Client: How does a small protein grip a patch of strands and loops where greasy side chains lie among charges and exposed backbone, which give up water reluctantly? That is the problem on my target, a cupin type-2 domain-containing protein from unclassified Candidatus Rokubacteria.

The target sequence: MADKRVFLEAEVPFTPMAWGQTKVLVGTTPGGGADRLYVAITEYLPRMGHAMHSHAEDDEIMVIVSGKGYTLSDGVRQDLGPGTVVHIPAGCAHENVPVGDTPLRAIIIKAKLGTLGPEPPQGGSR

The starting minibinder, 87 residues long: MEKSKIIIAILDKDGKFIKMIETETDEKEFPEDTVEKLKKEYKDLIDNKKARLYVRYEVGDKVYRLIIYNEDGKLKADVYELPKINY

Consultant: We can weigh each variant against the current lead, which is replaced only when a variant scores above it. Every structure and outcome here reflects a computational prediction of the interface, with no laboratory measurement behind it.

Client: What does L11→R do in the binder's first strand?

Consultant: Predicted binding is weaker. A hydrophobic side chain becomes long and charged, but neither design has a reliable placement on the target, so no contact explains the drop.

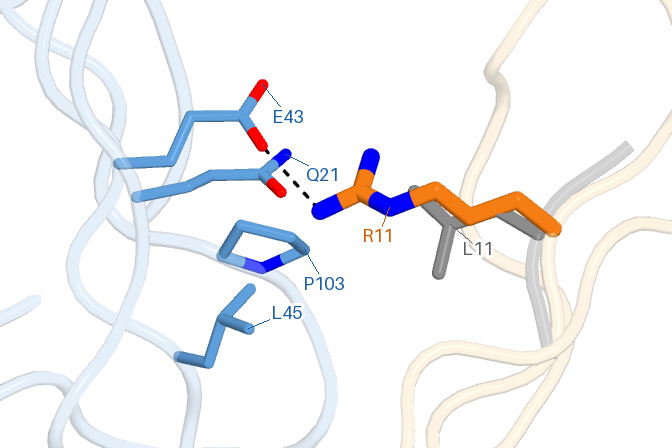
L11→R near target Q21, E43, L45 and P103, with the old binder overlaid on the new pose; the old side chain is gray, the new one orange and the target residues blue. These views use one predicted model apiece and draw its polar contacts as dashes; some don't hold up in repeat predictions, and the text doesn't count them.

Client: And M20→W, in the second strand?

Consultant: It scores below the starting design. The indole is bulkier and stiffer than methionine, though with the binding geometry unresolved I can't say whether that matters.

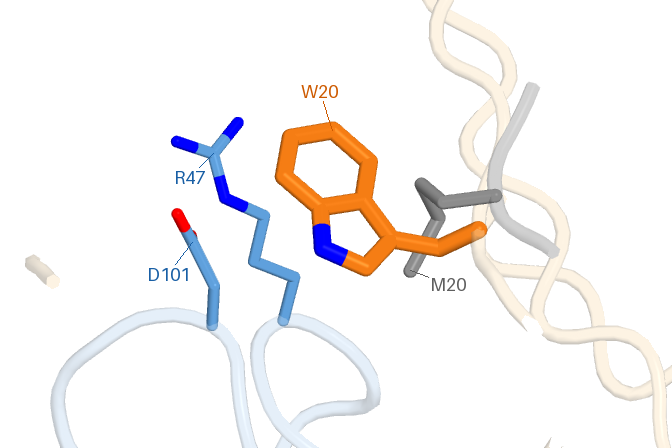
M20→W near target R47 and D101, with the old binder overlaid on the new pose.

Client: What about G15→S in a loop, with R56→W in the third strand?

Consultant: The prediction is essentially unchanged. Restricting the loop and trading a charge for an aromatic ring leaves the binder's placement uncertain.

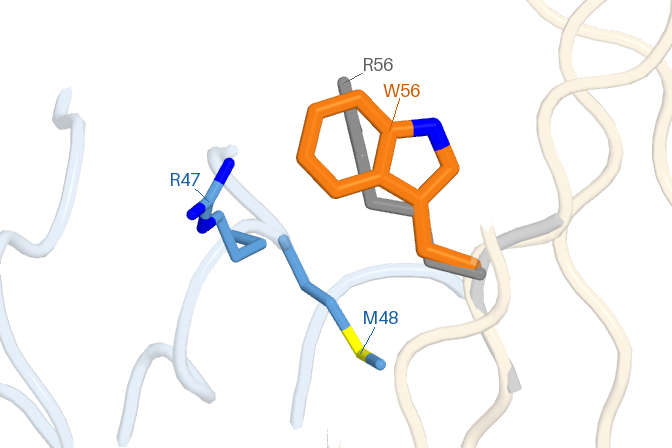
R56→W near target R47 and M48, with the old binder superimposed on the new pose.

Client: Suppose M20→K comes with R65→E, in the fourth strand?

Consultant: That pair is predicted to impair binding. One mutation adds a charge and the other reverses one, and there is no dependable complex in which to examine either.

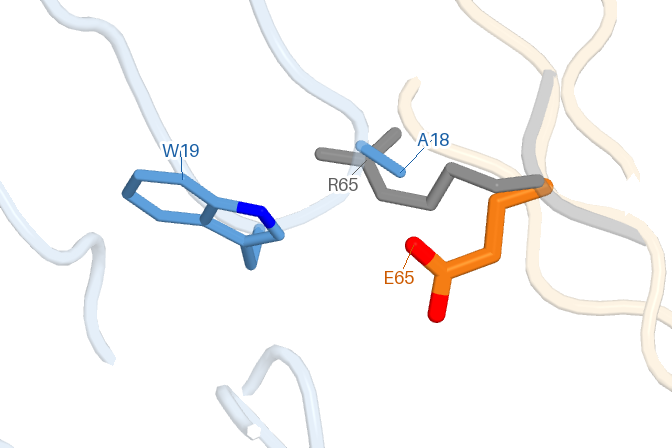
R65→E near target A18 and W19, with the old binder aligned to the new pose.

Client: And M20→W together with R56→V?

Consultant: It scores level with the start, which remains the current lead. Valine, a good strand former, may offset the tryptophan's cost, but the docking is still too uncertain to show how.

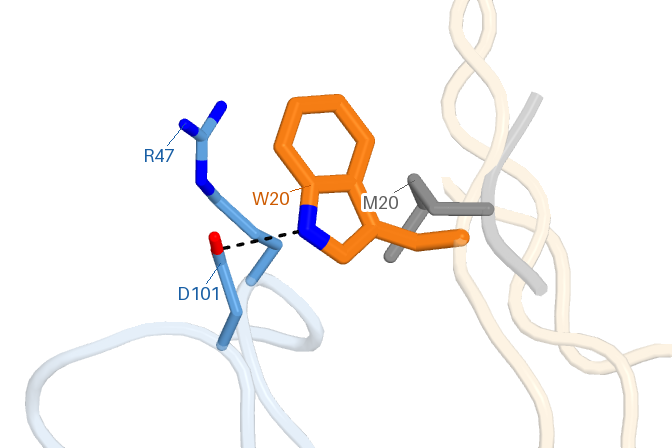
M20→W beside target R47 and D101, with the old binder fitted onto the new pose.

Client: How about E22→D, in the second strand, with R56→K?

Consultant: This variant is expected to be a stronger binder and becomes the current lead. Both mutations keep their charge while shortening the reach, and a credible pose appears. Binder D22 forms a salt bridge with target R47, while binder K56 hydrogen-bonds to that arginine's backbone and rests against target M48. The shorter side chains may fit this loop better, though I can't divide the credit.

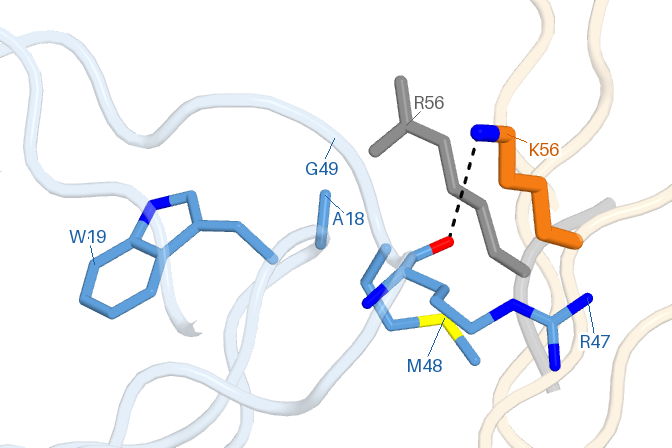
R56→K among target A18, W19, R47, M48 and G49.

Client: What happens with A9→N in the first strand?

Consultant: Predicted binding is much stronger, and the mutation is carried forward. Alanine only grazes target L45 and M48. Asparagine lies against target L45 and P46 and hydrogen-bonds to the P46 backbone, which plausibly fixes the loop against the binder's sheet.

Elsewhere, binder K56 settles against target R47, and binder K5 comes near that same positive charge. Binder R65 trades a hydrogen bond to the target's A18 backbone for contact with target W19, and binder I67 leaves target P16.

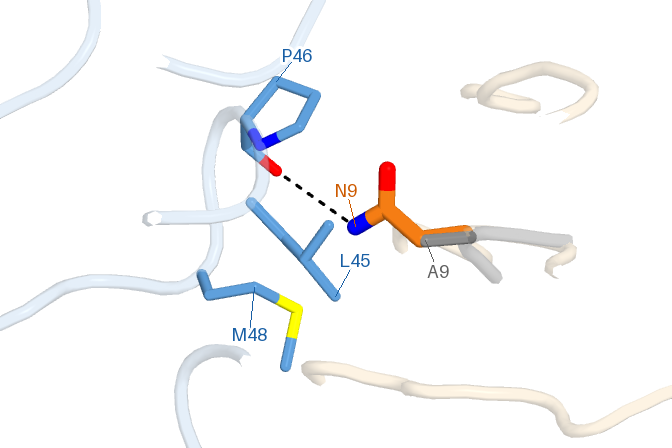
A9→N beside target L45, P46 and M48.

Client: What does Y54→F do in the third strand?

Consultant: It is predicted to be severely damaging. Without its hydroxyl, the ring still meets target P16 and L45 but loses M48. Binder K56 and R65 also lose their packing against target R47 and W19, respectively. The hydroxyl has no identified hydrogen bond here, so the cost may come from altered seating in this particular design.

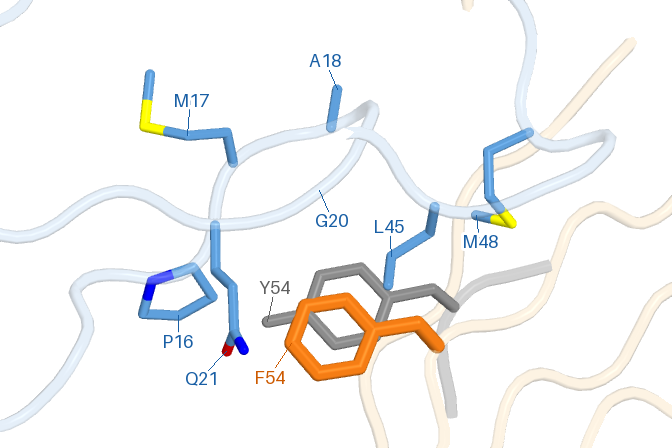
Y54→F surrounded by target P16, Q21, L45 and M48.

Client: And if Y54→F is paired with K5→L, in the first strand?

Consultant: Together they are predicted to be tolerated, with no gain to carry forward. Binder L5 brushes target R47, removing a close approach of like charges, and the ring now keeps target M48. That may compensate, even though binder K56 and R65 lose the same packing as before.

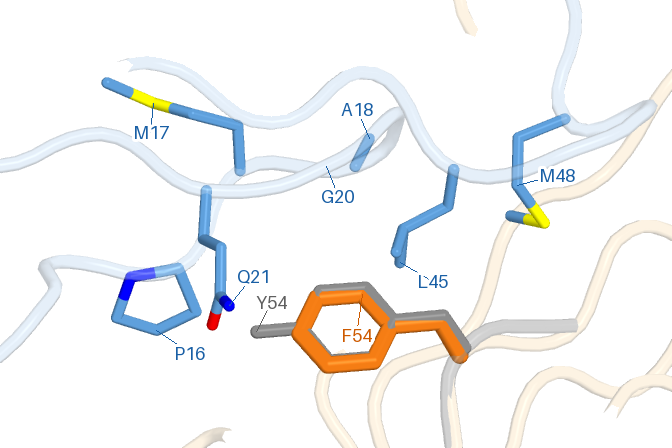
Y54→F in the paired variant, with target P16, Q21, L45 and M48.

Client: What about I7→P in the first strand, plus F17→W in a loop?

Consultant: Predicted binding stays about the same, so the current lead stands. Proline still contacts target R47, and tryptophan adds target D101 to the phenylalanine's partners, P46, T102 and P103. Binder Y54 leaves target P16 but hydrogen-bonds to the target's G20 backbone. Binder K56 loses its backbone bond to target R47, while binder K5 moves away from that charge. Gains and losses may cancel.

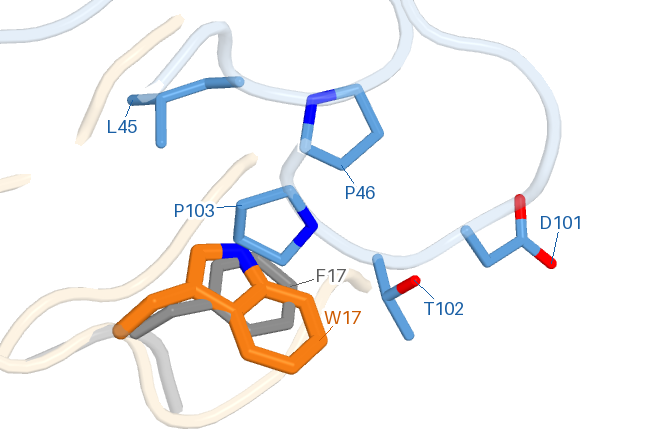
F17→W beside target P46, D101, T102 and P103.

Client: How does M20→Q fare?

Consultant: It scores far below the current lead. Methionine nestles against target P46, R47 and D101, whereas glutamine finds no stable contact. The pose shifts: binder N9 and F17 gain hydrogen bonds to the target backbone, but binder I7 loses target R47 and binder N9 loses target L45. A polar amide seems a poor substitute for the nonpolar thioether, despite their similar length.

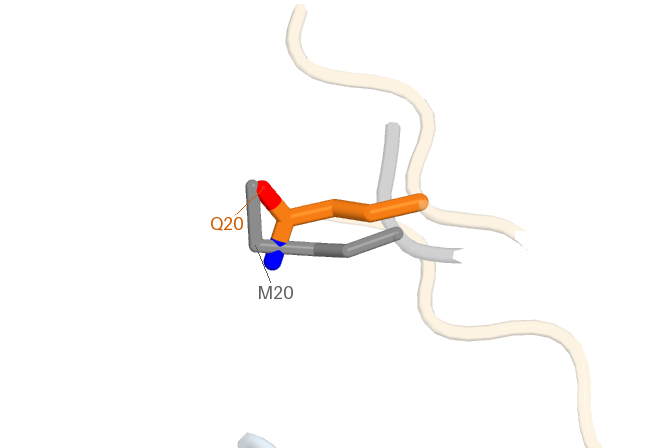
M20→Q, with the old binder overlaid on the new pose and no target residue near enough to draw.

Client: And N9→T with Y87→F, at the binder's C-terminus?

Consultant: This is expected to be a much weaker binder, and its placement becomes unreliable. Binder Y87 only skims target H50 and E95, so I suspect the loss of asparagine's bond to target P46. Threonine is shorter and branched and may not reach, but the pair doesn't isolate it.

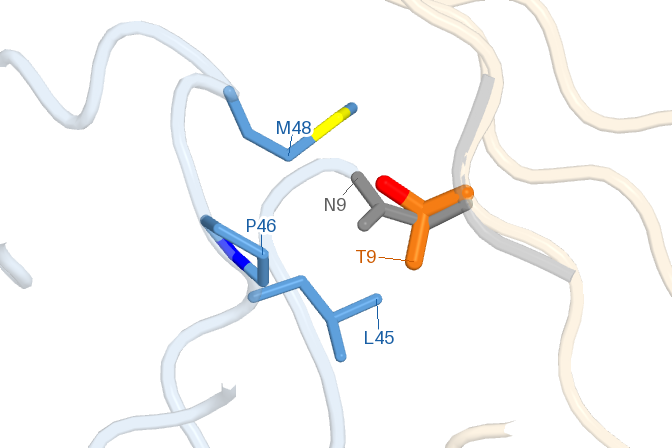
N9→T near target L45, P46 and M48, with the variant overlaid on the earlier design's pose.

Client: What about F17→L alone?

Consultant: It is predicted to impair binding greatly. Leucine keeps target P46 and P103 but loses T102, and binder R65 parts from target W19. Since tryptophan is tolerated in its paired variant, these loops appear to prefer a broad aromatic face to a smaller aliphatic group.

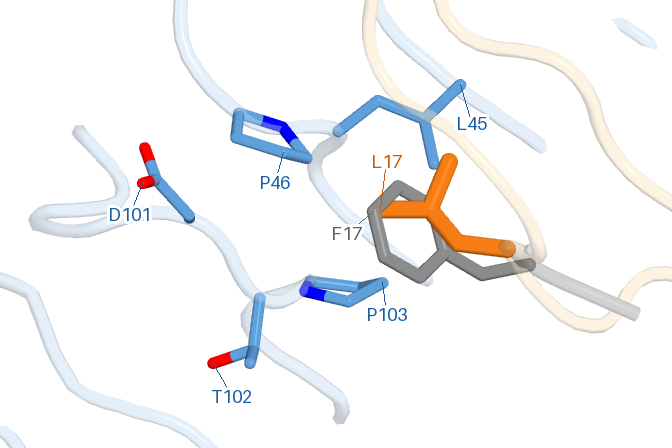
F17→L facing target P46, T102 and P103.

Client: What comes of L11→V with R65→A?

Consultant: The pair is predicted to be advantageous, and both join the current lead. Valine makes only light contact with target Q21 and L45, where leucine sits firmly against L45. Alanine keeps target A18 but gives up the arginine's contacts with target W19 and M48.

The gains come nearby: binder Y54 now touches and hydrogen-bonds to target Q21, and binder I67 regains target P16. Trimming may let the sheet settle more favorably, though either mutation could be responsible.

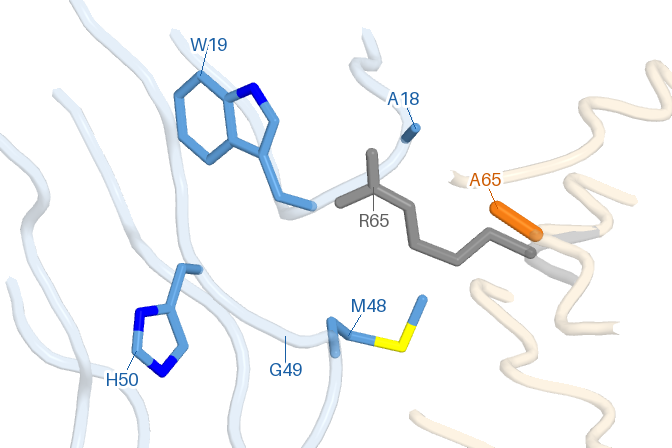
R65→A near target A18, W19 and M48.

Client: And N9→L?

Consultant: Predicted binding is far weaker, and there is no longer a trustworthy pose. Leucine is close to asparagine in size and shape, but its side chain cannot hydrogen-bond to the target's P46 backbone. That suggests filling the space beside target L45 is not enough.

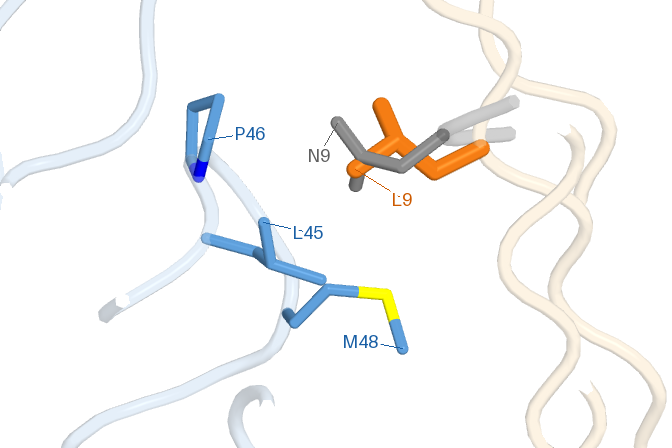
N9→L beside target L45, P46 and M48.

Client: What if N9→L is combined with M20→I?

Consultant: That also scores far below the current lead. Here leucine does lie against target L45 and P46, without the backbone bond. Isoleucine keeps target P46 and D101 but loses R47, while binder F17 loses target P46 and binder I7 gains target M48. The missing hydrogen bond is the likeliest cause, given leucine's result alone.

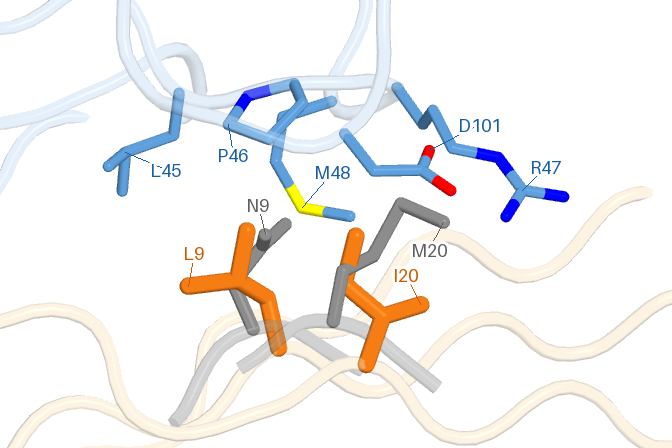
N9→L and M20→I with target L45, P46, R47, M48 and D101.

Client: And M20→I with I7→V?

Consultant: These are predicted to be tolerated, without displacing the current lead. Binder V7 preserves the contact with target R47. Binder I20 again lacks R47, and binder F17 again loses target P46, so those losses seem affordable. That points further to N9→L as the previous variant's problem.

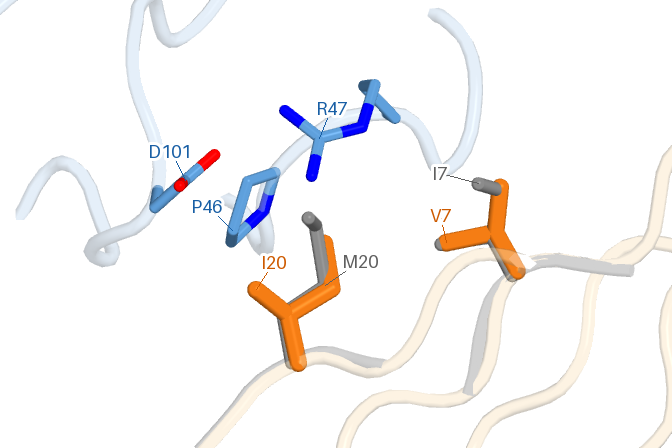
M20→I and I7→V near target P46, R47 and D101.

Client: How about K43→Y, in the binder's helix, with Y54→F?

Consultant: Predicted binding hardly moves, and neither is kept. Binder position 43 has no lasting target contact with either side chain. Binder F54 loses both the packing and the hydrogen bond with target Q21 but retains P16, G20, L45 and M48. Both tolerated variants with F54 keep target M48, which may matter, although the contacts don't explain why losing the bond costs so little.

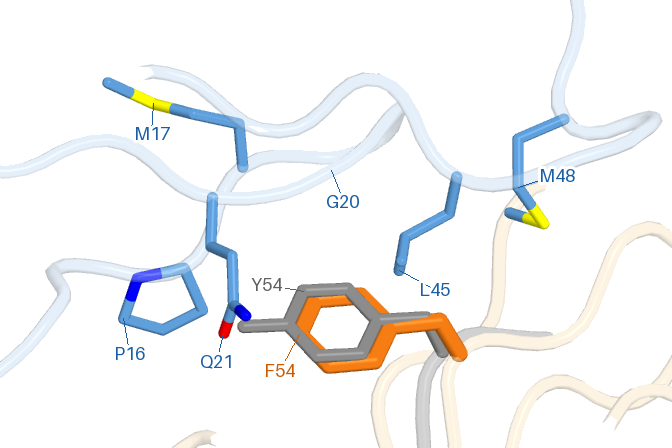
Y54→F amid target P16, G20, Q21, L45 and M48.

Client: What about M20→I with Y80→F, in the fifth strand?

Consultant: It scores about even with the current lead, which stays. Isoleucine here matches methionine's contacts with target P46, R47 and D101, and binder D22 gains packing against R47. Either ring at binder position 80 rests on target A18, so that hydroxyl appears dispensable.

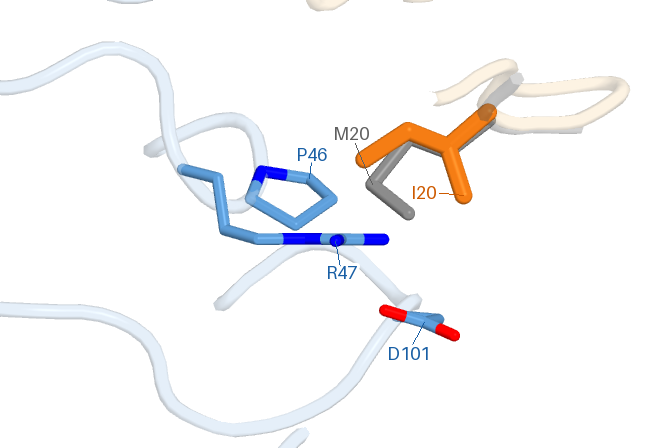
M20→I against target P46, R47 and D101.

Client: Which design comes out best overall?

Consultant: The one carrying A9→N, L11→V, E22→D, R56→K and R65→A. It is expected to be a much stronger binder than the start, and its interface is predicted with confidence.

Its sequence: MEKSKIIINIVDKDGKFIKMIDTETDEKEFPEDTVEKLKKEYKDLIDNKKARLYVKYEVGDKVYALIIYNEDGKLKADVYELPKINY

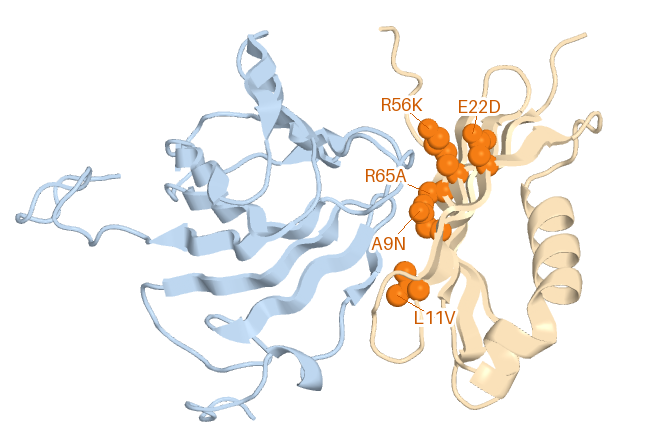
The final complex, with the target pale blue, the binder pale orange and the side chains that differ from the start as orange spheres.

Client: So what does this target want from a binder?

Consultant: The predictions favor a sheet that holds the target's L45 to M48 loop with well-placed polar groups amid hydrophobic packing. The clearest preference is asparagine at binder position 9, bonding to the target's P46 backbone. Binder D22 and K56, supported as a pair, engage the charge and the backbone of target R47.

Around them, the predictions favor an aromatic ring at binder position 17 for target P46, T102 and P103, and a medium-sized nonpolar side chain, methionine or isoleucine, at 20. Tyrosine is the safer ring at binder position 54, spanning target P16, Q21, L45 and M48, since phenylalanine is tolerated only alongside other mutations. Smaller residues at binder positions 11 and 65 are favored together, while 7 and 80 seem to allow some variation.

The things to avoid in the binder, on these predictions, are leucine and probably threonine at 9, leucine at 17, and glutamine at 20. Similar size is no guarantee of a fit when a side chain's polarity changes.